# A nanobody against a HEAT repeat protein

A methionine on a helix, flanked by acidic and basic side chains, marks this site on a HEAT repeat domain-containing protein from Eubacteriales.

Target sequence, possibly a single domain: MIFGDKSKKIETYAKKGKSAKIIPLLTDRKKDVRMSAIKALGNIGDDHCVNNLLLLLGDPDPEIRRQTAASLGDIGKDVCKTHLQSRVKQETDEKVLDAMHDSIMRISAKVGYVK

Starting nanobody (VHH): EVQLLESGGGLVQAGDSLRLSCAASGRTSGIYYMGWFRQAPGKEREFVAAINWKNGRTYYADSVKGRFTISRDNAKNTVYLQMNSLKPEDTAIYYCAALGEEAVVSGNFNSPDIYWGQGTQVTVSS

Modelled complex:
């Protein structure tokens, strides 16, 4: 089964931190493969993962945007928060907004000092 | 306007547990999160824990993960902070906070969207 093969490969690559093998799957013709790749890049979290996920915040599909926002929150880097903050102003889908708010909060909680 | 009333602070020994409560009253529309911050003498106020008012999702500073648990009682409009395995470095004034959307989106816990309680002292002796 072709989807099963790619899903297993994604799991294996994610465990080994091989983001370069997963990134091409972000444009796979099958949405389930793209969703799995987005999740896996969130678990690896290197600079390549971040840069590619940031591009997907503008994807026309709200499910892709939602999962991307969640994965950026999983990564937890300041650059992820900055881009989520910018994109939230343009976002209209309530489920995507909820994911963006959650991810911003998760990242902010790590370094949340009040002056 | 929302009003926050904290209770439960005190003096305890290292390793002890303590439970803080914060009752919210007044207008709570527009509040996205309830939570706790703390401030030790000579330090900046820092985030401790928060709970999403709608869905109950929780968030913790790394320094308290696994030791502290935030929870809520919807019927009483109250949030709790269960603090276990307390350490002397947990000594601080603990402030209940109510966070609106702008406080979250800005990533800045210094927004006019934040409503603060008066604080309750927690002291952990070694």
């Amino acid at each position: 089964m072709i989807f099963g093969d790619k899903s297993k490969k994604i799991e294996t690559y994610a465990k080994k931190g091989k983001s370069a093998k997963i990134i091409p799957l972000l444009t796979d013709r099958k949405k389930d493969v793209r969703m799995s790749a987005i999740k896996a890049l969130g678990n690896i979290g290197d600079d390549h993962c971040v840069n590619n996920l940031l591009l997907l915040l503008g994807d026309p599909d709200p499910e892709i945007r939602r999962q991307t926002a969640a994965s950026l929150g999983d990564i937890g880097k300041d650059v992820c928060k900055t881009h989520l903050q910018s994109r939230v102003k343009q976002e209209t889908d309530e489920k995507v907004l909820d994911a963006m708010h959650d991810s911003i909060m998760r990242i902010s909680a790590k370094v949340g000092y009040v002056k | 306007e929302v009003q926050l009333l904290e209770s439960g602070g005190g003096l305890v020994q290292a390793g002890d547990s303590l439970r803080l409560s914060c009752a919210a009253s007044g207008r709570t529309s527009g509040i996205y999160y309830m939570g706790w911050f703390r401030q030790a003498p000579g330090k900046e106020r820092e985030f401790v824990a928060a709970i999403n008012w709608k869905n109950g999702r929780t968030y913790y500073a790394d320094s308290v993960k696994g030791r502290f648990t935030i929870s809520r009682d919807n019927a009483k409009n109250t949030v709790y902070l269960q603090m276990n395995s307390l350490k002397p470095e947990d000594t601080a004034i603990y402030y209940c906070a109510a966070l609106g959307e702008e406080a979250v989106v800005s990533g800045n816990f210094n927004s006019p969207d934040i409503y603060w309680g008066q604080g309750t002292q927690v002291t952990v002796s070694s």

Residues are numbered sequentially along each chain, without an antibody numbering scheme. All structures and binding outcomes here were predicted by computer, and none was measured.

In the starting model, the binder's CDR1 and CDR2 lay along the target helix bearing Asp98, His101, Asp102 and Met105. CDR3 reached target Gln85 and Val88, while the framework met the target's terminal loop around Val114. Each design was built on the incumbent, the best sequence so far, and compared with it.

## Y59W and G107R

Y59W in CDR2 with G107R in CDR3 gave a large predicted loss. Binder Tyr59 had hydrogen-bonded to target Asp102 and rested against Met105 and Arg106, while binder Gly107 only grazed the target. No reliable pose emerged, and either bulkier side chain could have been responsible.

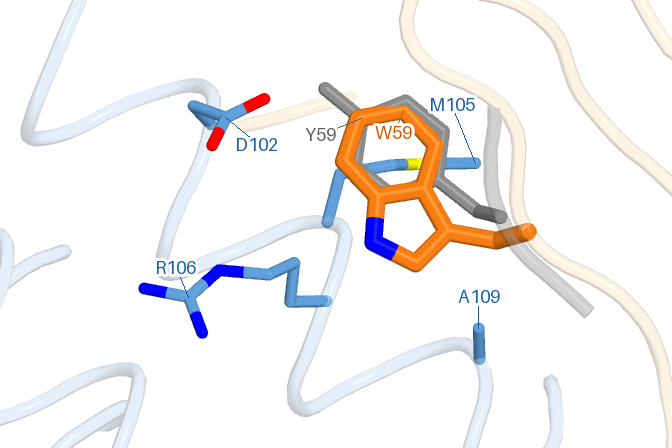
Y59W beside target Asp102, Met105, Arg106 and Ala109, with the old side chain gray, the new one orange and target residues blue. The close-ups each come from a single predicted structure, whose polar contacts are dashed; the discussion ignores those that don't recur across predictions.

## R57H and V105H

R57H in CDR2 and V105H in CDR3 came out behind in the prediction. Binder Arg57 had formed a salt bridge with target Asp102, which the shorter, mostly neutral histidine hardly reached. The histidine replacing binder Val105 touched target Val88 and Lys89 but lost the backbone hydrogen bond to Gln85. Either loss may have mattered.

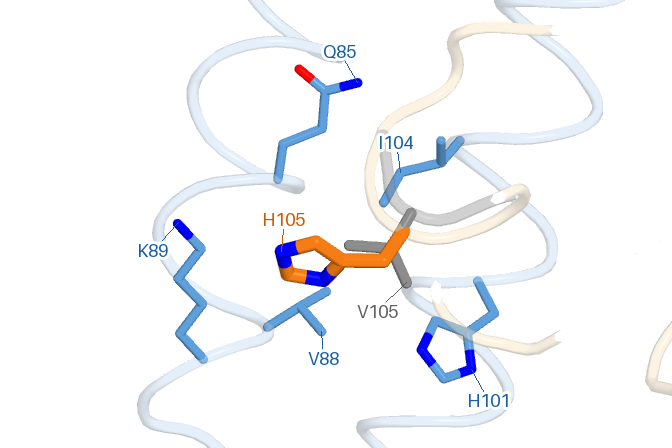
V105H near target Gln85, Val88 and Lys89.

## Y59M

Alone, Y59M was predicted to be harmless, ranking about level, and was not kept. Methionine preserved the packing on target Met105 and Arg106 but gave up the hydrogen bond to Asp102. Binder Asn55 gained a bond to that aspartate, perhaps compensating.

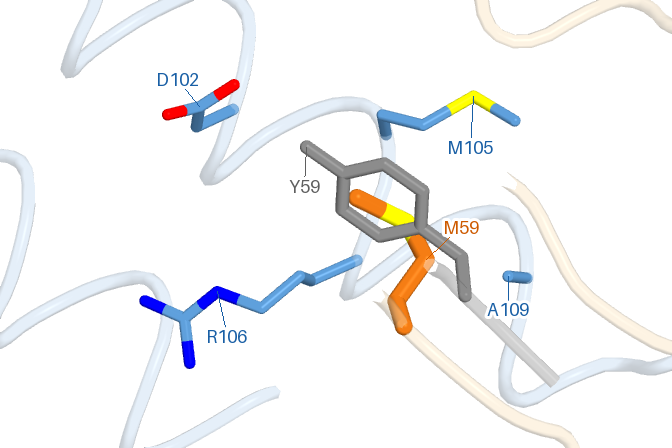
Y59M beside target Asp102, Met105 and Arg106.

## Y32N and Y33E

The CDR1 pair Y32N and Y33E ranked far lower. Binder Tyr32 had packed against target His101, and binder Tyr33 against target Met105. With both rings replaced by smaller polar groups, the binder could not be placed with confidence.

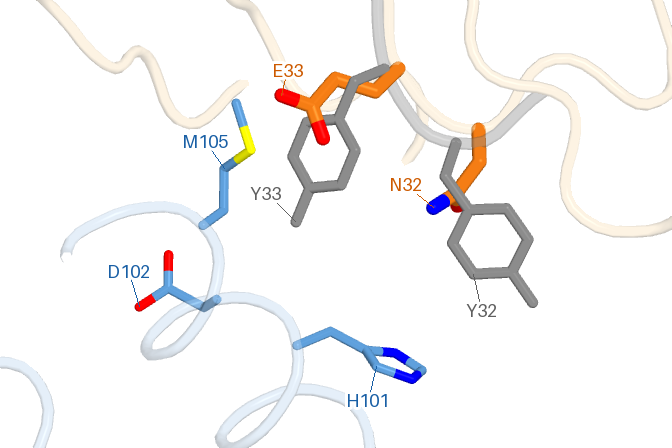
Y32N and Y33E laid onto the earlier pose, near target His101, Asp102 and Met105.

## V105F and N110M

V105F and N110M, both in CDR3, were predicted to bind worse. Binder Phe105 reached target Val88 and Lys89 without the backbone bond to Gln85. Binder Met110 packed on target Val114 and Lys115, where asparagine had made little contact, but binder Lys54 lost its salt bridge to target Asp98. The added packing apparently did not offset the polar losses.

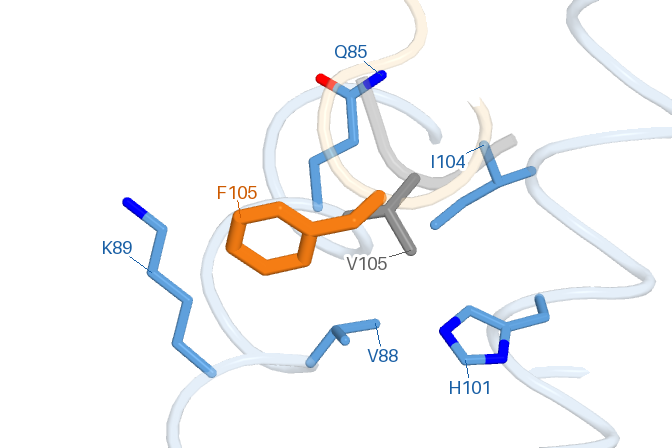
V105F near target Gln85, Val88 and Lys89.

## Y59M and F109L

Y59M with F109L in CDR3 came out ahead in the prediction and became the incumbent. Binder Met59 again packed on target Met105 and Arg106. Binder Phe109 had lain against target Met105, Ser108, Gly112 and Val114, whereas leucine packed on Tyr113 and made a backbone hydrogen bond with Val114. Binder Leu99 and Val104 now covered target Met105.

Since Y59M alone was neutral, F109L probably drove the gain, perhaps by letting CDR3 pair with the terminal loop. In this model binder Gly107 also bonded to the target Val114 backbone, and binder Tyr33 and Asn52 to target Asp102.

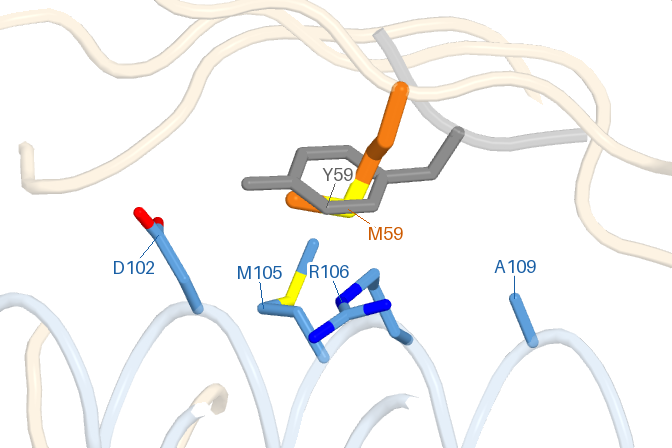
Y59M beside target Met105, Arg106 and Ala109.

## Y33W

Y33W in CDR1 was predicted to be harmful. Binder Tyr33 had hydrogen-bonded to both the side chain and backbone of target Asp102. Tryptophan, larger and lacking the hydroxyl, kept only the packing on target Met105, and binder Lys54 lost its salt bridge to target Asp98. The wider ring may have fitted poorly against the helix.

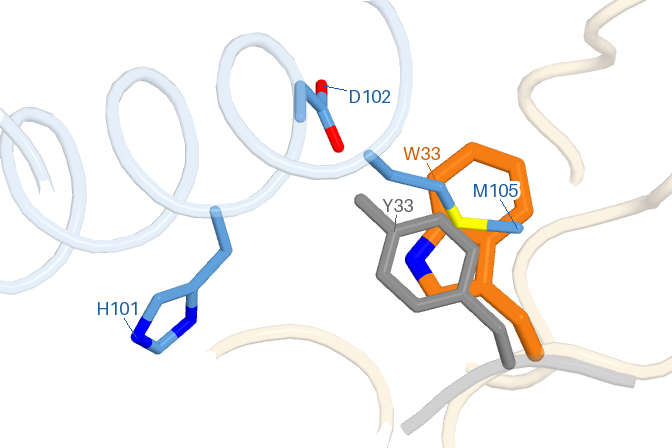
Y33W beside target His101, Asp102 and Met105.

## L99Y and G107L

L99Y and G107L in CDR3 ranked much lower. Binder Tyr99 packed on target Met105, as leucine had. Binder Leu107 kept glycine's backbone bond with target Val114 and added contacts with Ile104, Ser108 and Tyr113. These contacts did not explain the loss, though crowding at a former glycine was plausible.

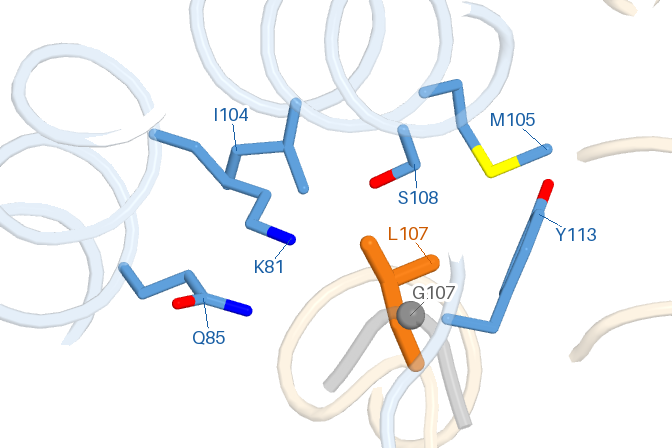
G107L among target Ile104, Ser108 and Tyr113.

## N52I and N108D

A large predicted loss followed N52I in CDR2 and N108D in CDR3. Binder Ile52 packed on target Asp102 and Met105 but could not replace asparagine's hydrogen bond to the aspartate. Binder Tyr33 also lost its bonds to that residue, turning to target Tyr113. Binder position 108 stayed peripheral, so covering a carboxylate while removing its partners seemed the likelier cause.

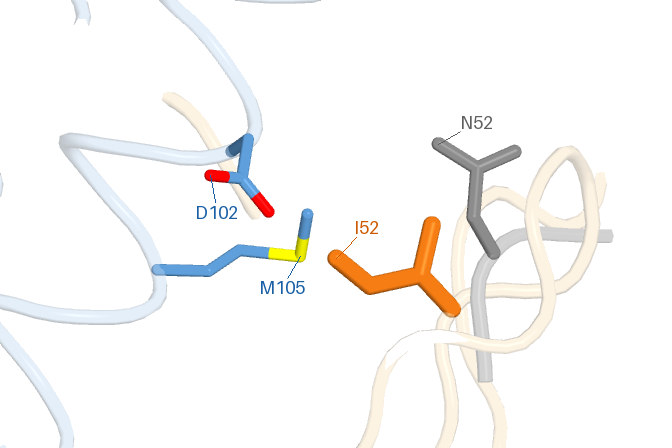
N52I against target Asp102 and Met105.

## E101H and V105L

E101H and V105L in CDR3 fell behind in the prediction. The new histidine hydrogen-bonded to the target's His101, on which glutamate had packed. Binder Leu105 kept valine's contacts with target Gln85 and Val88 and added packing on the glutamine. Binder Tyr33 lost its bond to the target Asp102 backbone, but the contacts offered no clear explanation.

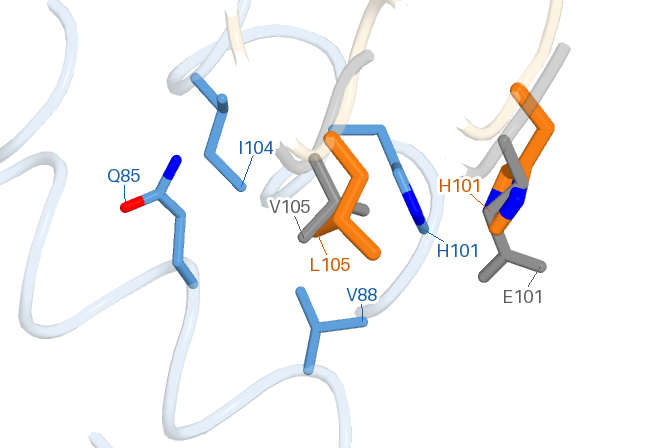
V105L and E101H near target Gln85, Val88 and His101.

## G107I and L109I

The CDR3 mutations G107I and L109I were predicted to bind far worse. Binder Ile107 pressed against target Ile104, Ser108 and Tyr113 while keeping its backbone bond. Binder Ile109 lost leucine's packing on target Tyr113 and its backbone bond with Val114. Branching close to the backbone may have distorted the loop at either position.

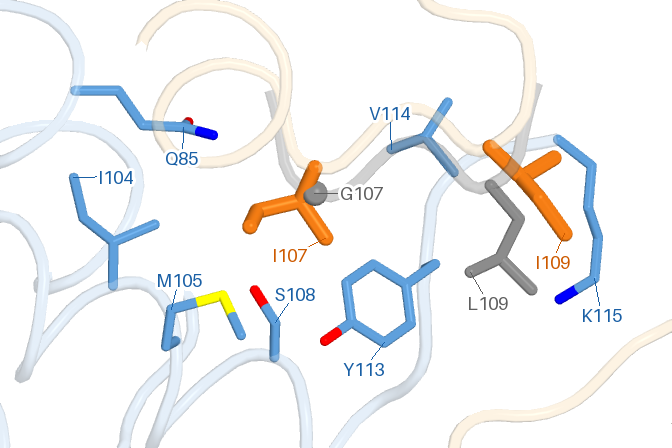
G107I and L109I near target Ile104, Ser108, Tyr113 and Val114.

## A50M and V105Y

A50M in CDR2 with V105Y in CDR3 ranked far lower. Binder Ala50 had only brushed target Met105, and binder Val105 had sat against target Val88. Both mutations added bulk, and without a trustworthy pose neither could be singled out.

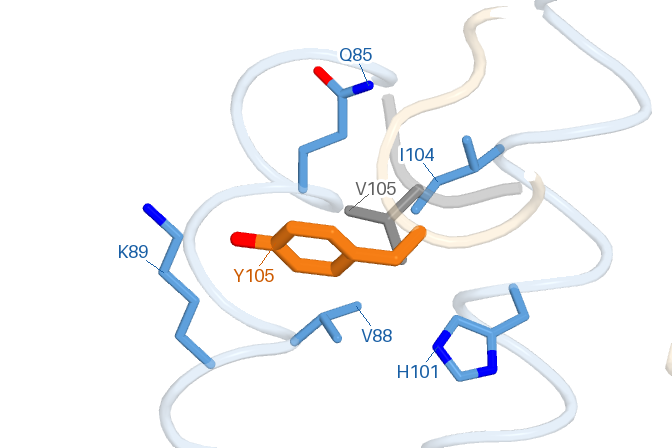
V105Y near target Gln85, Val88 and Lys89.

## Y32S and Y33R

Y32S and Y33R in CDR1 came out well behind in the prediction. Binder Ser32 nearly lost the contact tyrosine had made with target His101. Binder Arg33 formed salt bridges with target Asp98 and Asp102 and a hydrogen bond to His101, but in a different pose. The charge pairing may have come at the expense of the wider fit.

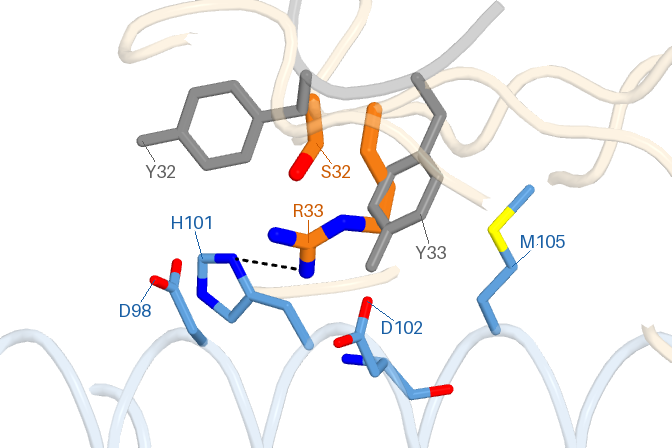
Y32S and Y33R near target Asp98, His101, Asp102 and Met105.

## L109G

On its own, L109G in CDR3 produced a large predicted loss. Binder Leu109 had packed on target Tyr113 and bonded to the Val114 backbone, and with glycine no credible pose remained. The leucine side chain probably helped hold that backbone pairing in place.

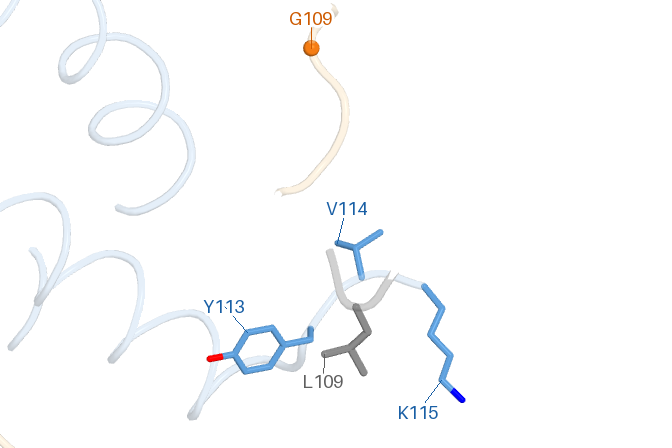
L109G laid onto the earlier pose, beside target Tyr113, Val114 and Lys115.

## V105R

V105R in CDR3 was predicted to be very harmful. Arginine kept valine's backbone bond to target Gln85 and its packing on Val88, although binder Tyr33 lost its bond to the target Asp102 backbone. The contacts explained little, but every larger residue tried here had appeared in a lower-ranked design, suggesting a preference for a compact side chain.

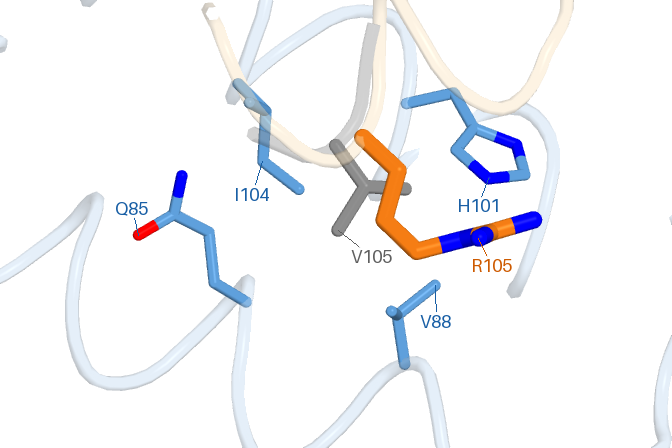
V105R near target Gln85 and Val88.

## Y32L

Y32L in CDR1 gave a predicted gain and was carried forward. Leucine packed on target His101 as tyrosine had, and binder Tyr33 now joined it there. Given the poor designs containing asparagine or serine, this position seemed to want nonpolar packing without needing a ring.

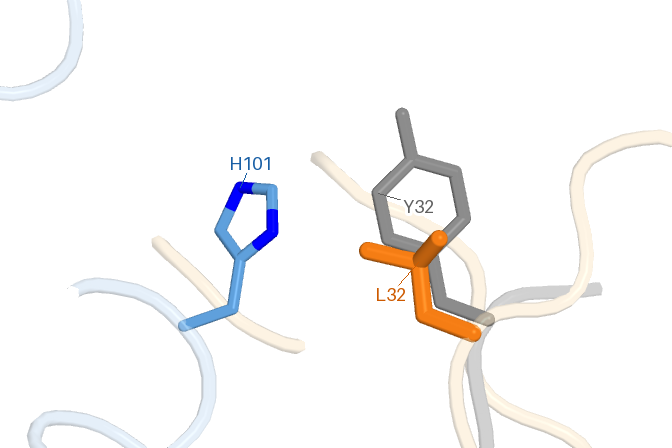
Y32L against target His101.

## Y33E and L99F

Y33E in CDR1 with L99F in CDR3 ranked higher and became the incumbent. Binder Glu33 gave up tyrosine's contacts with target His101 and Asp102, stayed against Met105 and hydrogen-bonded to Tyr113. Binder position 99 switched from target Met105 to Tyr113, now with an aromatic ring. Binder Asn55 supplied a bond to target Asp102, while binder Asn52 and Met59 gained packing on target Met105 and Ala109, respectively.

The two mutations may have cooperated around the target tyrosine, but neither was tested alone. Y33E had earlier ranked far lower alongside Y32N, so its value probably depended on its neighbours.

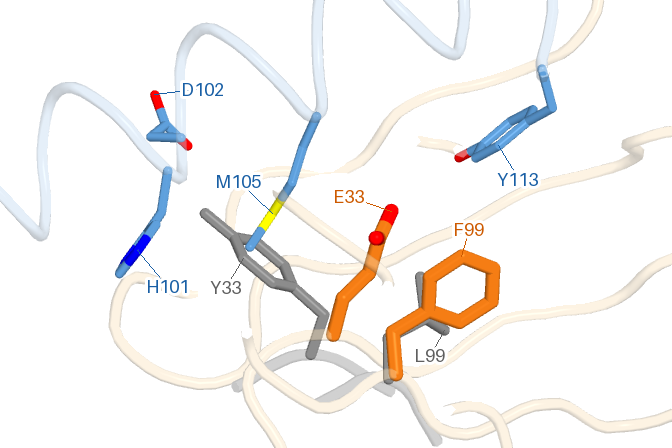
Y33E and L99F near target Met105 and Tyr113.

## The final design

The best design carried Y32L, Y33E, Y59M, L99F and F109L. It was predicted to bind far better than the start, with a confidently modelled interface.

Final sequence: EVQLLESGGGLVQAGDSLRLSCAASGRTSGILEMGWFRQAPGKEREFVAAINWKNGRTMYADSVKGRFTISRDNAKNTVYLQMNSLKPEDTAIYYCAAFGEEAVVSGNLNSPDIYWGQGTQVTVSS

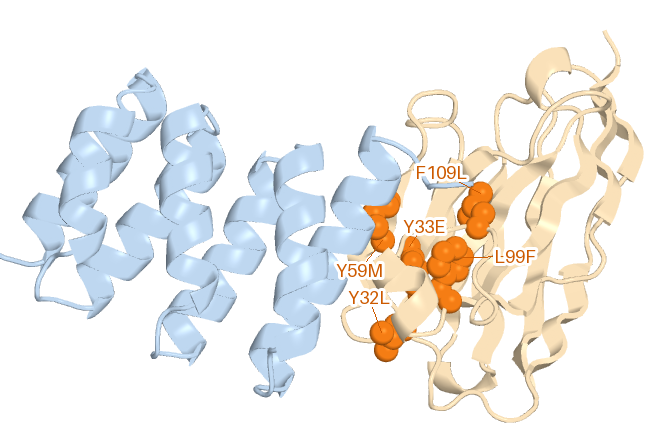
The final complex, with the target pale blue, the binder pale orange and side chains that differ from the start as orange spheres.

## What this target wants

The predictions favored nonpolar cover along the target helix, with binder Leu32 on His101, and binder Met59 and Val104 on Met105. They also favored polar partners for the target's aspartates: binder Lys54 for Asp98, and binder Asn52, Asn55 and Arg57 for Asp102.

At the terminal loop, the preferred model surrounded target Tyr113 with binder Phe37, Phe47, Phe99 and Leu109, plus a hydrogen bond from Glu33. Binder Gly107 and Leu109 paired with the target Val114 backbone, and binder Glu44 with target Lys115. The compact binder Val105 suited target Gln85 and Val88.

Tested singly, arginine at binder position 105, glycine at 109 and tryptophan at 33 were all disfavored. Paired mutations also argued, less directly, against a large side chain at 107, a small polar one at 32 and a hydrophobic one at 52. Extra contacts alone did not reliably improve predicted binding.